User: The surface to be covered is a patch of helices and neighbouring loops, with a little strand, on the bacterial mannitol-specific phosphotransferase enzyme IIA component. The binder is a 73-residue minibinder.

Target sequence: MENIRIGLSSVSKEDAIRMAGQILVDSGYAGVEYIDAMLQREADLSTYIGNGTAIPHGVSEAKKAIIKTGICILQFPDGIDYGDEKVYLMIGIAGVGNEHLLILSNLAEILEDESKVLDLRTTTDIDFVYKQFTNQ

Starting binder: MTPHQRDVDTMIEVLMRWYGVLGDDASPEIQEQMLEFVRRRALGMARNGKDRELFGRRYEELASELRAEWAAR

This is the structural model for those sequences.
């Protein structure tokens, strides 16, 4: 629940990633150095995955900064500029081992439905968002 | 395609995009684990032999492309 932020004002891509990284740190999933690792990963190659969604995560060399597996979800209803694309859903990821694969599989199952993605991009109901990502 | 087949085709495509981005700097062992997860989910959604053939073919097509992209990196 604390890992979900909806109705966020548009900011720069880098500031949005810093917000996501700070949430992961505050939630106990990663150390503060993971924030810079996420920025480095995005600068190397965008984490945009289509359909208005990005999955910022740290470079693989930063695995030591990960304390335990977790995600955060940020919703920017007006979109964030990601080059030629706009991102409305940002999912920050701190993951270790095979736990990534399970979390990502569940997220992909949720996000394969374009109408559900549209609902998640536009909702003002944080409980709705929470239920989508915890009812696995 | 049936509606179910279309939904699964989209699921495979979405998973490949997610794992493609996450796997860009992962070890080959982790990359193959990612692909195996996609394969298992795709084939697990098959309701009959036609589904298995279709989903398997789609998986192999996208997996081949992704492996080539990872190898180029």
């Amino acid at each position: 629940m604390e890992n979900i932020r909806i109705g966020l004002s548009s900011v720069s891509k880098e500031d949005a990633i810093r917000m996501a990284g700070q949430i992961l740190v505050d939630s106990g999933y990663a150390g503060v150095e993971y924030i810079d690792a996420m920025l480095q990963r995005e600068a190397d190659l965008s984490t945009y995955i289509g359909n208005g969604t990005a999955i910022p995560h740290g470079v693989s060399e930063a695995k030591k900064a990960i304390i335990k597996t977790g995600i955060c979800i940020l919703q920017f209803p007006d979109g964030i500029d990601y080059g030629d694309e706009k991102v409305y859903l940002m999912i920050g990821i701190a993951g270790v081992g095979n736990e990534h694969l399970l979390i990502l599989s569940n997220l992909a199952e949720i996000l394969e439905d374009e109408s559900k993605v549209l609902d998640l991009r536009t909702t003002t109901d944080i409980d709705f968002v929470y239920k989508q990502f915890t009812n696995q | 395609m049936t509606p179910h087949q279309r939904d699964v085709d989209t699921m495979i495509e979405v998973l490949m995009r997610w794992y493609g981005v996450l796997g860009d700097d992962a070890s080959p062992e982790i990359q193959e684990q990612m692909l195996e997860f996609v394969r298992r989910r795709a084939l697990g959604m098959a309701r009959n032999g036609k589904d298995r053939e279709l989903f398997g073919r789609r998986y192999e097509e996208l997996a081949s492309e992704l492996r080539a992209e990872w190898a180029a990196r």

How should I read comparisons between its mutants?

Model: Every structure and every effect on binding here is computed, not measured. Each mutant is built on the current lead, the best design so far, and compared with it. That is initially the starting binder, which has no reliably predicted position on the target.

User: Does a binder with Leu22Ile and Asp25Tyr gain or lose affinity?

Model: It loses predicted affinity. The changes put a beta-branched side chain in helix 1 and swap a loop acid for an aromatic ring. Neither design docks convincingly, so contacts cannot explain the loss, and both changes are dropped.

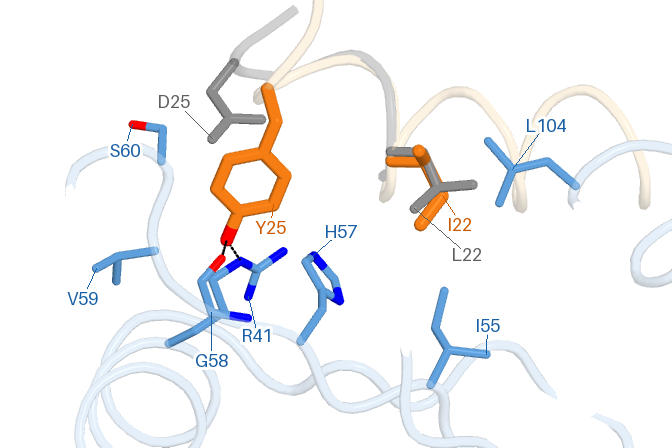
Leu22Ile and Asp25Tyr near target Ile55, His57 and Ser60, with the old binder laid onto the new pose, old side chains gray, new ones orange and target residues blue. These views use one predicted model apiece and draw its polar contacts as dashes; the description keeps to bonds found in a majority of the models.

User: What would you expect from Trp18Tyr with Leu22His?

Model: Expect roughly unchanged binding. In this model the binder's Tyr18 lies against target His57, Ile93 and His100, hydrogen bonding to the last. His22, also in helix 1, touches target His100 and hydrogen bonds to the backbone of Gly95. These plausible contacts bring no clear advantage, so the starting binder remains the current lead.

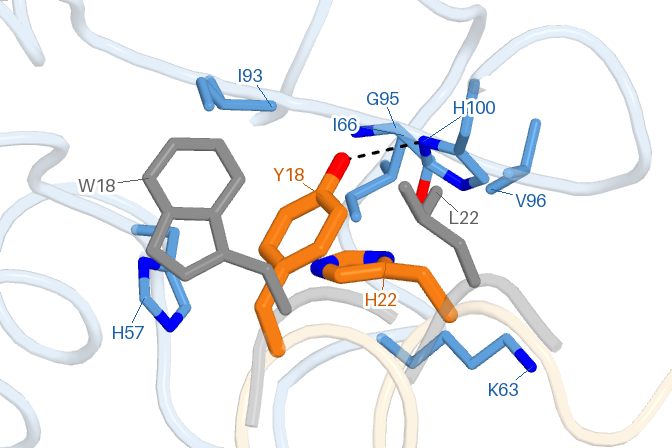
Trp18Tyr and Leu22His near target His57, Ile93, Gly95 and His100, with the old binder laid onto the new pose.

User: With Leu22Thr alone, is binding tightened or loosened?

Model: Loosened, by the look of the prediction. There is no dependable pose to interpret. Threonine is smaller, more polar and less suited to a helix than leucine, and any of these might matter. Leucine stays.

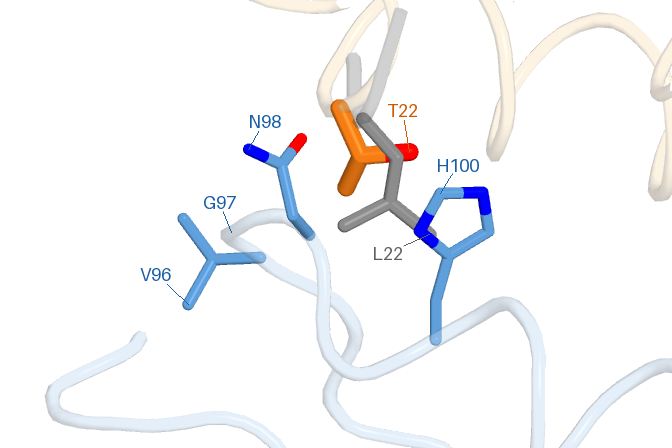
Leu22Thr near target Val96, Asn98 and His100, with the old binder laid onto the new pose.

User: Does Gln33His, in helix 2, gain or lose affinity?

Model: It is predicted to lose affinity. A flexible amide becomes a stiffer ring, but with the binder's placement uncertain before and after, the cause remains open. Glutamine is kept.

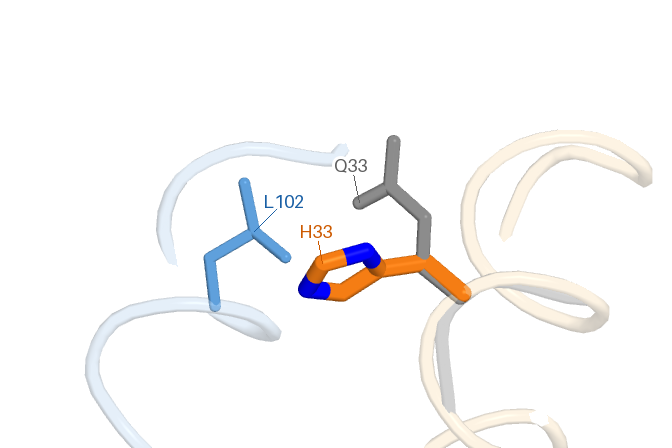
Gln33His near target Leu102, with the old binder laid onto the new pose.

User: What should I expect from Phe37Gly?

Model: Expect weaker binding, likely. Again the model settles on no trustworthy arrangement. Glycine removes a large hydrophobic side chain from helix 2 and tends to destabilize helices, which offers two possible reasons. The current lead keeps phenylalanine.

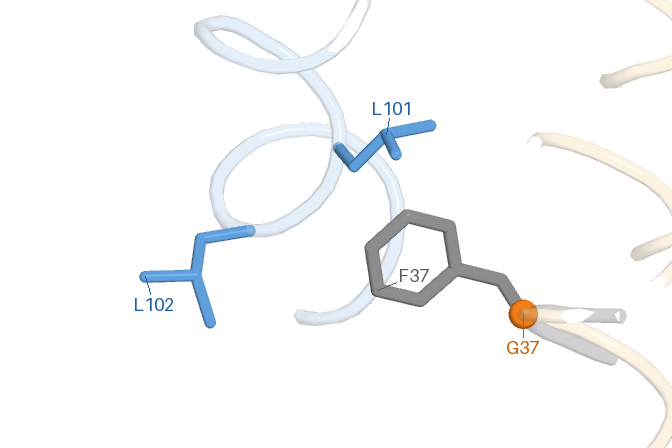
Phe37Gly with target Leu101 and Leu102.

User: Does Thr10Ser tighten or loosen binding?

Model: Seemingly neither, as modelled. This helix 1 position keeps its hydroxyl and loses a methyl group, and the binder still has no well-defined seat on the target. The change is not carried forward.

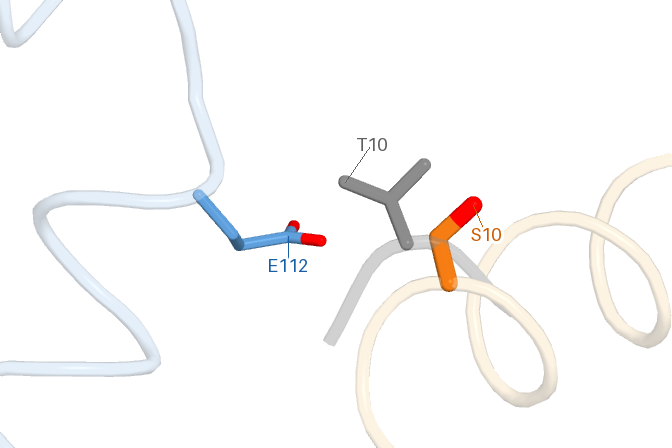
Thr10Ser with target Glu112.

User: Is affinity gained or lost with Met11Lys and Asp24Ala?

Model: Predicted affinity is gained, and this mutant becomes the current lead. The binder now has a credible pose, with Lys11 against target Glu112 and Ala24, farther along helix 1, just grazing target Arg41 and Leu45. A positive side chain plausibly suits the acidic neighbourhood of that glutamate, while alanine removes a charge and favors a helix. The changes arrive together, so neither can take the credit alone.

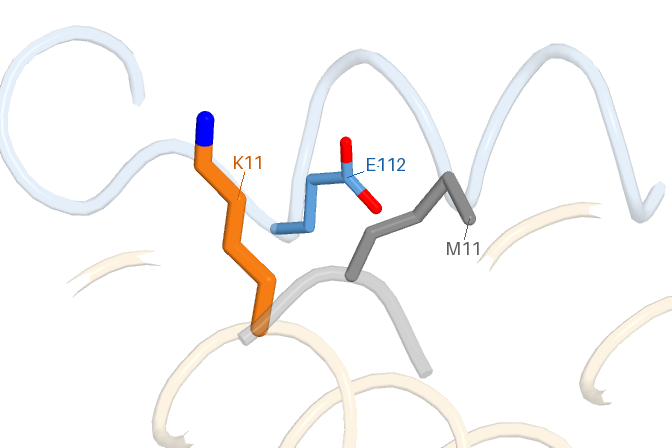
Met11Lys with target Glu112.

User: What would you expect if Lys11Tyr were applied next?

Model: Expect about the same binding. Where lysine rests on target Glu112, tyrosine lies against Ala108 and Glu109 and hydrogen bonds to the backbone of Ser105. Elsewhere, binder Trp18 picks up target Ile91, and binder Tyr19 loses its packing with target Leu104. This looks like an even trade, suggesting that a positive charge is not essential here. The current lead keeps Lys11.

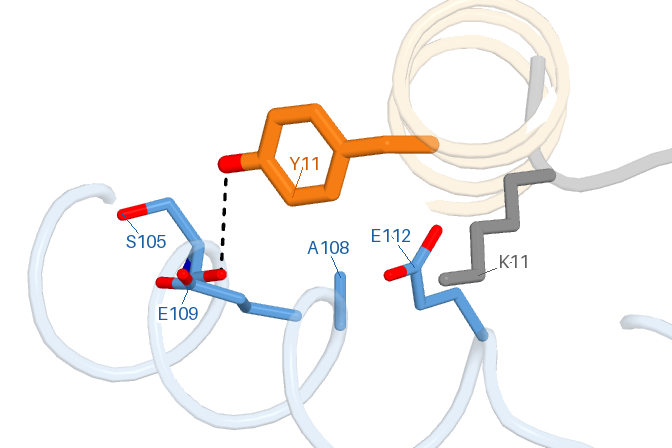
Lys11Tyr with target Ser105, Ala108, Glu109 and Glu112.

User: With Trp18Ser and Arg41Tyr in the binder, is binding tightened or loosened?

Model: Greatly loosened in the prediction, so both changes are discarded. In the current lead, Trp18 sits in a hydrophobic patch formed by target Ile49, Ile55, Leu107, Ala108 and Leu111, whereas binder Arg41, in helix 2, only brushes target Glu109. The mutant can no longer be placed reliably. Small, polar serine probably cannot cover that patch, though the new tyrosine may contribute to the loss.

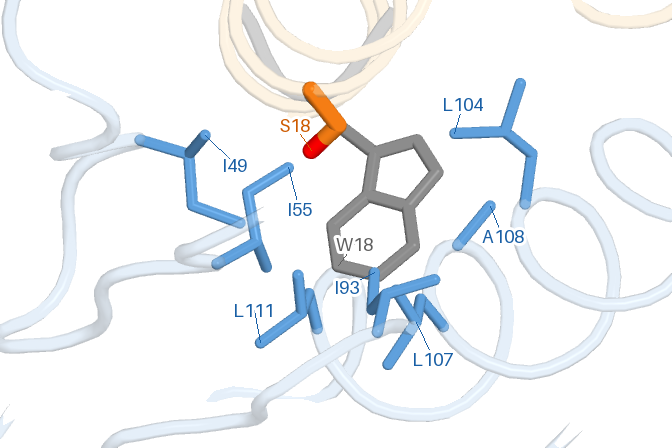
Trp18Ser with target Ile49, Ile55, Leu107, Ala108 and Leu111.

User: Does the mutant with Val14Ser and Val21Glu gain or lose affinity?

Model: It loses computed affinity. Both valines face the target from helix 1. Val14 meets target Glu112, while Val21 nestles among target Thr47, Ile49 and Ile55 and hydrogen bonds through its backbone to target Arg41. The mutant has no convincing pose. Pressing a charged glutamate against isoleucines is a likely cost, but it cannot be separated from the serine's effect. Both valines stay.

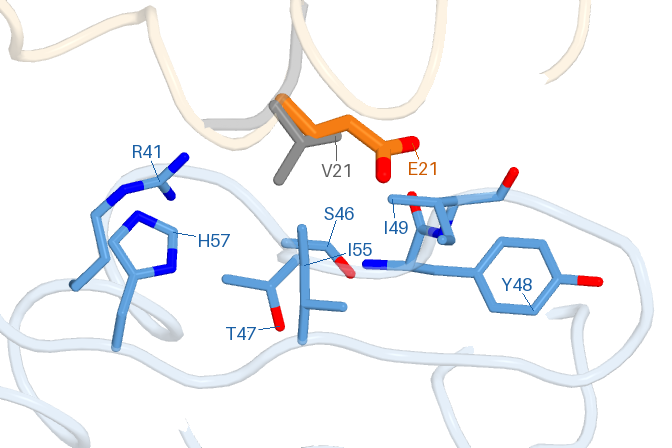
Val21Glu near target Arg41, Thr47, Ile49 and Ile55, with the mutant laid onto the earlier design's pose.

User: What would you expect of Tyr19Met with Phe37Tyr?

Model: Expect little difference in binding. Binder Tyr19, in helix 1, leans on target Leu104 and hydrogen bonds to the backbone of Ser105; methionine keeps only the leucine contact. The ring at binder position 37 shifts from target Leu101 and Ser105 to Leu104 and Ser105. The hydrogen bond seems dispensable, unless the two changes offset each other. Neither is adopted.

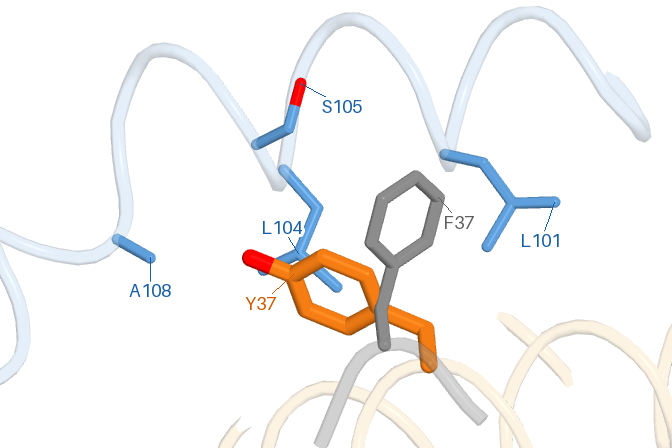
Phe37Tyr with target Leu101, Leu104, Ser105 and Ala108.

User: Is binding tightened or loosened by Tyr19Ala?

Model: Greatly tightened, according to the model, making this the current lead. Alanine gives up the hydrogen bond to target Ser105 and scarcely reaches Leu104, but contacts shift along helix 1. Binder Thr10 gains target Glu114, and binder Leu15 gains target Glu112. Binder Trp18 trades target Leu107 and Ala108 for Ile91, and binder Leu22 leaves target His57. A small side chain may let the helix settle more favorably, which would fit the lack of benefit in the mutant with the bulkier methionine.

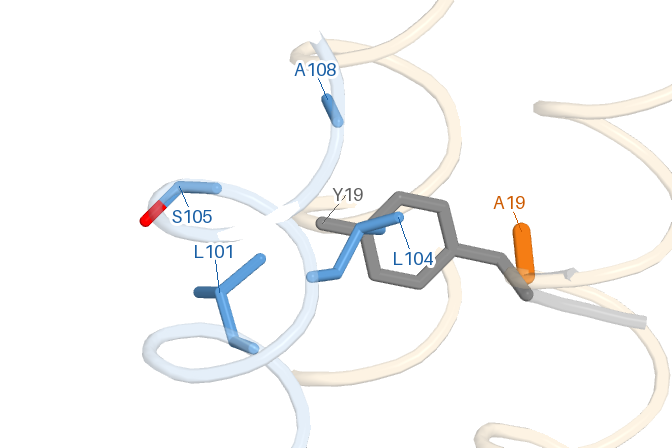
Tyr19Ala with target Leu101, Leu104, Ser105 and Ala108.

User: Does Phe37Thr gain or lose affinity?

Model: It loses modelled affinity and is set aside. The binder's phenylalanine spans target Leu104, Ser105 and Ala108, whereas threonine reaches only Leu104. With glycine also unfavorable and tyrosine tolerated in a paired change, this position appears to need a large ring to cover the target helix.

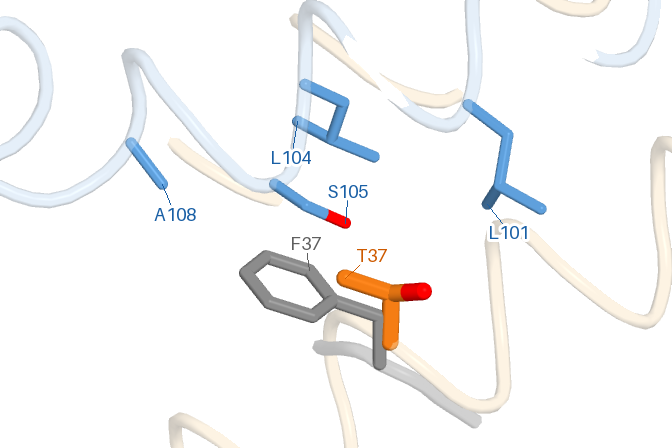
Phe37Thr with target Leu101, Leu104, Ser105 and Ala108.

User: What would you expect from Trp18Met?

Model: Expect much stronger binding, probably; this mutant becomes the current lead. Like tryptophan, methionine contacts target Ile49, Leu104 and Leu111, but it exchanges Ile55 and Ile91 for Leu107 and Ala108. Binder Leu22 also gains target Leu104, while binder Thr10 and Ile30 lose target Glu114 and Gly97, respectively. A flexible hydrophobic chain may fit this patch better than a rigid ring, while supplying the nonpolar bulk that serine lacks.

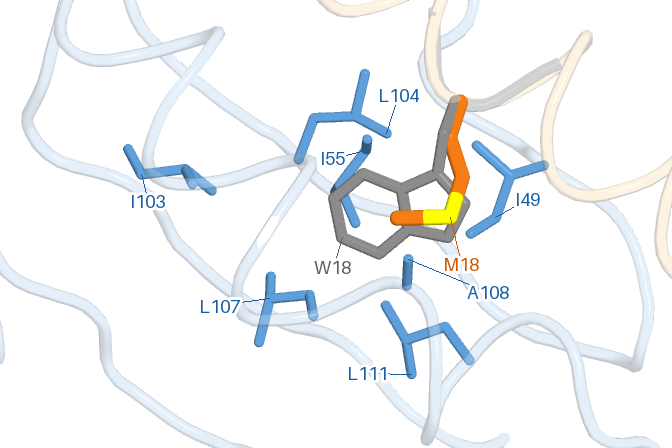
Trp18Met with target Ile49, Leu104, Leu107, Ala108 and Leu111.

User: With Lys11His and Met18Tyr, is binding tightened or loosened?

Model: Sharply loosened, going by the prediction. Histidine stays against target Glu112 and Asp113 but loses lysine's salt bridge to the aspartate. Tyrosine keeps most of methionine's neighbours, swaps target Ala108 for Ile55 and hydrogen bonds to the backbone of Ile103, while binder Ala19 gains target Leu104. The contacts alone do not explain so large a drop. The lost charge pair, a rigid ring in the hydrophobic patch, or both could be responsible. Lys11 and Met18 stay.

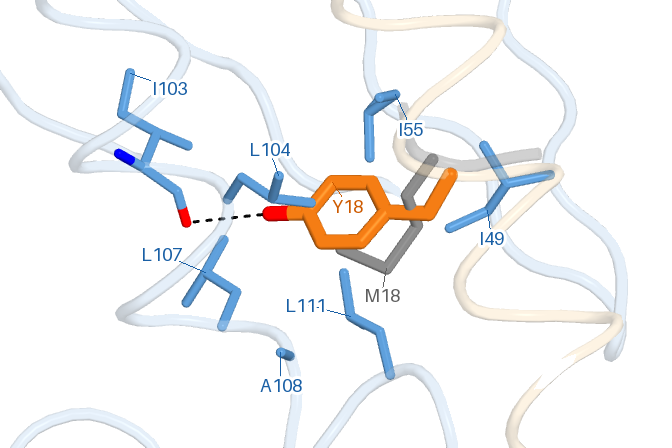
Met18Tyr with target Ile49, Ile55, Ile103, Leu104 and Leu111.

User: Does Gln33Asp gain or lose affinity?

Model: Neither; predicted affinity is conserved. The binder's glutamine lies against target Leu101, which the shorter aspartate hardly reaches. That contact apparently contributes little, and the current lead is unchanged.

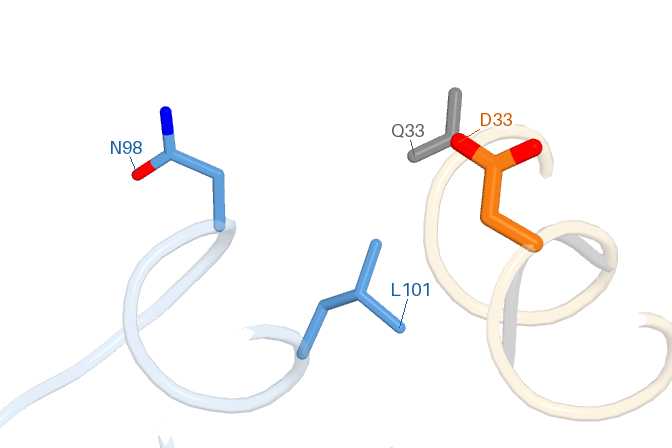
Gln33Asp with target Asn98 and Leu101.

User: And what would you expect from Gln33Thr?

Model: Expect essentially the same binding. Threonine preserves the contact with target Leu101, and binder Ile30 regains target Gly97. The position seems to accept smaller polar residues, although histidine is unfavorable in the starting binder. Glutamine remains.

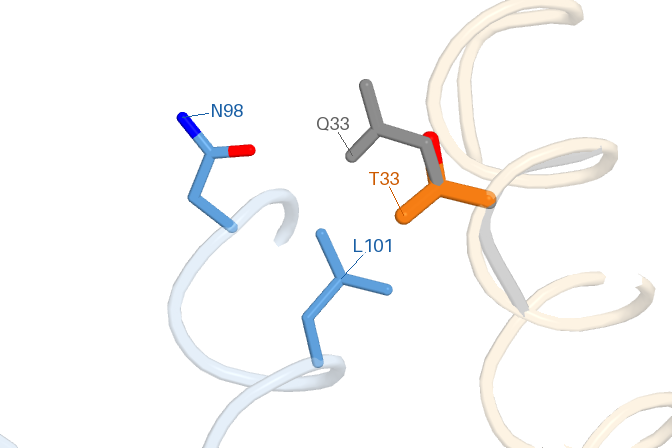
Gln33Thr with target Asn98 and Leu101.

User: Do Met34Leu and Arg41Asn, both in the binder's helix 2, tighten or loosen binding?

Model: Seemingly neither, in the model. Leucine keeps methionine's contacts with target Leu101 and Leu104 but loses His100. Asparagine has no stable partner, giving up arginine's packing against target Glu109 and Glu112 and its salt bridge to the latter. Meanwhile, binder Asp25 gains hydrogen bonds to the backbone and side chain of target Ser60, and binder Ile30 meets target Gly97. These gains may balance the losses. Neither change is kept.

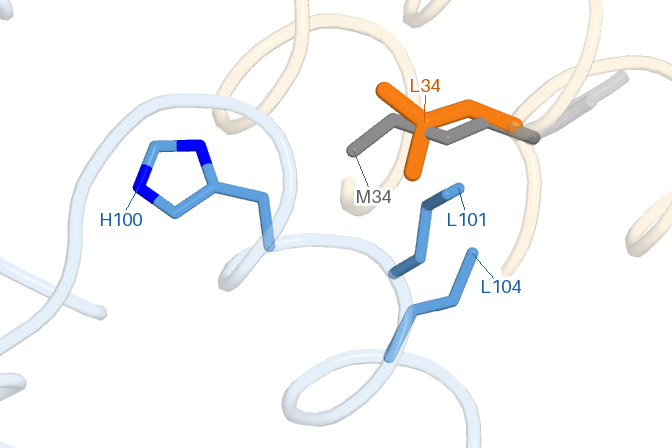
Met34Leu with target His100, Leu101 and Leu104.

User: Does the mutant with Val21Ile and Leu22Met gain or lose affinity?

Model: It loses predicted affinity, so the current lead stands. Like valine, isoleucine touches target Thr47, Ile49 and Ile55. Methionine retains leucine's contacts with target Ile55, His100 and Leu104 and adds Ile103. The binder's backbone hydrogen bonds to target Arg41 and His100 also persist. The contacts therefore do not account for the loss, though crowding by the longer side chains is possible.

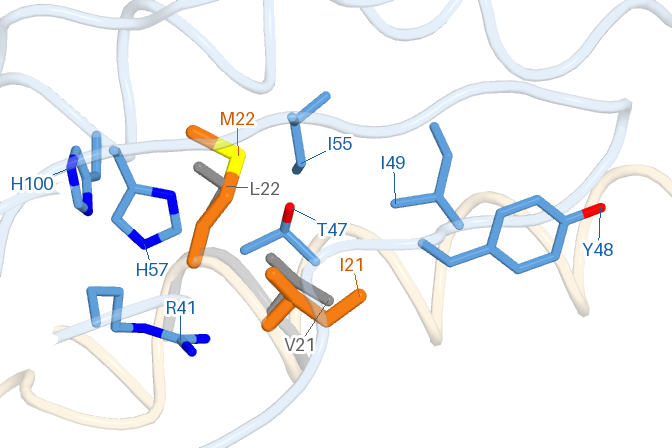
Val21Ile and Leu22Met with target Arg41, Thr47, Ile49, Ile55 and His100.

User: Which design comes out best overall?

Model: The one carrying Met11Lys, Trp18Met, Tyr19Ala and Asp24Ala. Its predicted binding is far better than the starting binder's, and its interface is modelled with confidence.

Final sequence: MTPHQRDVDTKIEVLMRMAGVLGADASPEIQEQMLEFVRRRALGMARNGKDRELFGRRYEELASELRAEWAAR

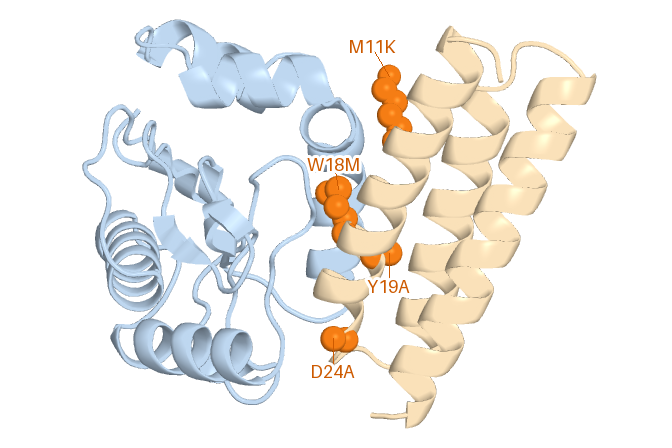
The whole final complex, with the target pale blue, the binder pale orange and side chains that differ from the start as orange spheres.

User: What does this target want from a binder?

Model: The predictions favor a hydrophobic face spread over two helices. At its centre, flexible Met18 fits among target Ile49, Leu104, Leu107, Ala108 and Leu111, and its neighbour at binder position 19 does best as a small alanine. Binder Val21 and Leu22 cover the area around target Ile55, with backbone hydrogen bonds to target Arg41 and His100. From helix 2, a nonpolar residue at 34 and an aromatic ring at 37 cover the target helix around Leu104.

At the acidic edge, binder Lys11 pairs with target Asp113 and binder Arg41 with target Glu112, though each can be replaced without predicted loss in some setting. Binder position 33 tolerates small polar residues.

The predictions argue against glycine or threonine at 37 and, in the starting binder, threonine at 22 or histidine at 33. From paired changes, and so less certainly, they also disfavor serine at 18, tyrosine in place of Met18, polar replacements for Val14 and Val21, and longer side chains at 21 and 22. Overall, they favor well-fitted nonpolar side chains over added bulk or an extra hydrogen bond.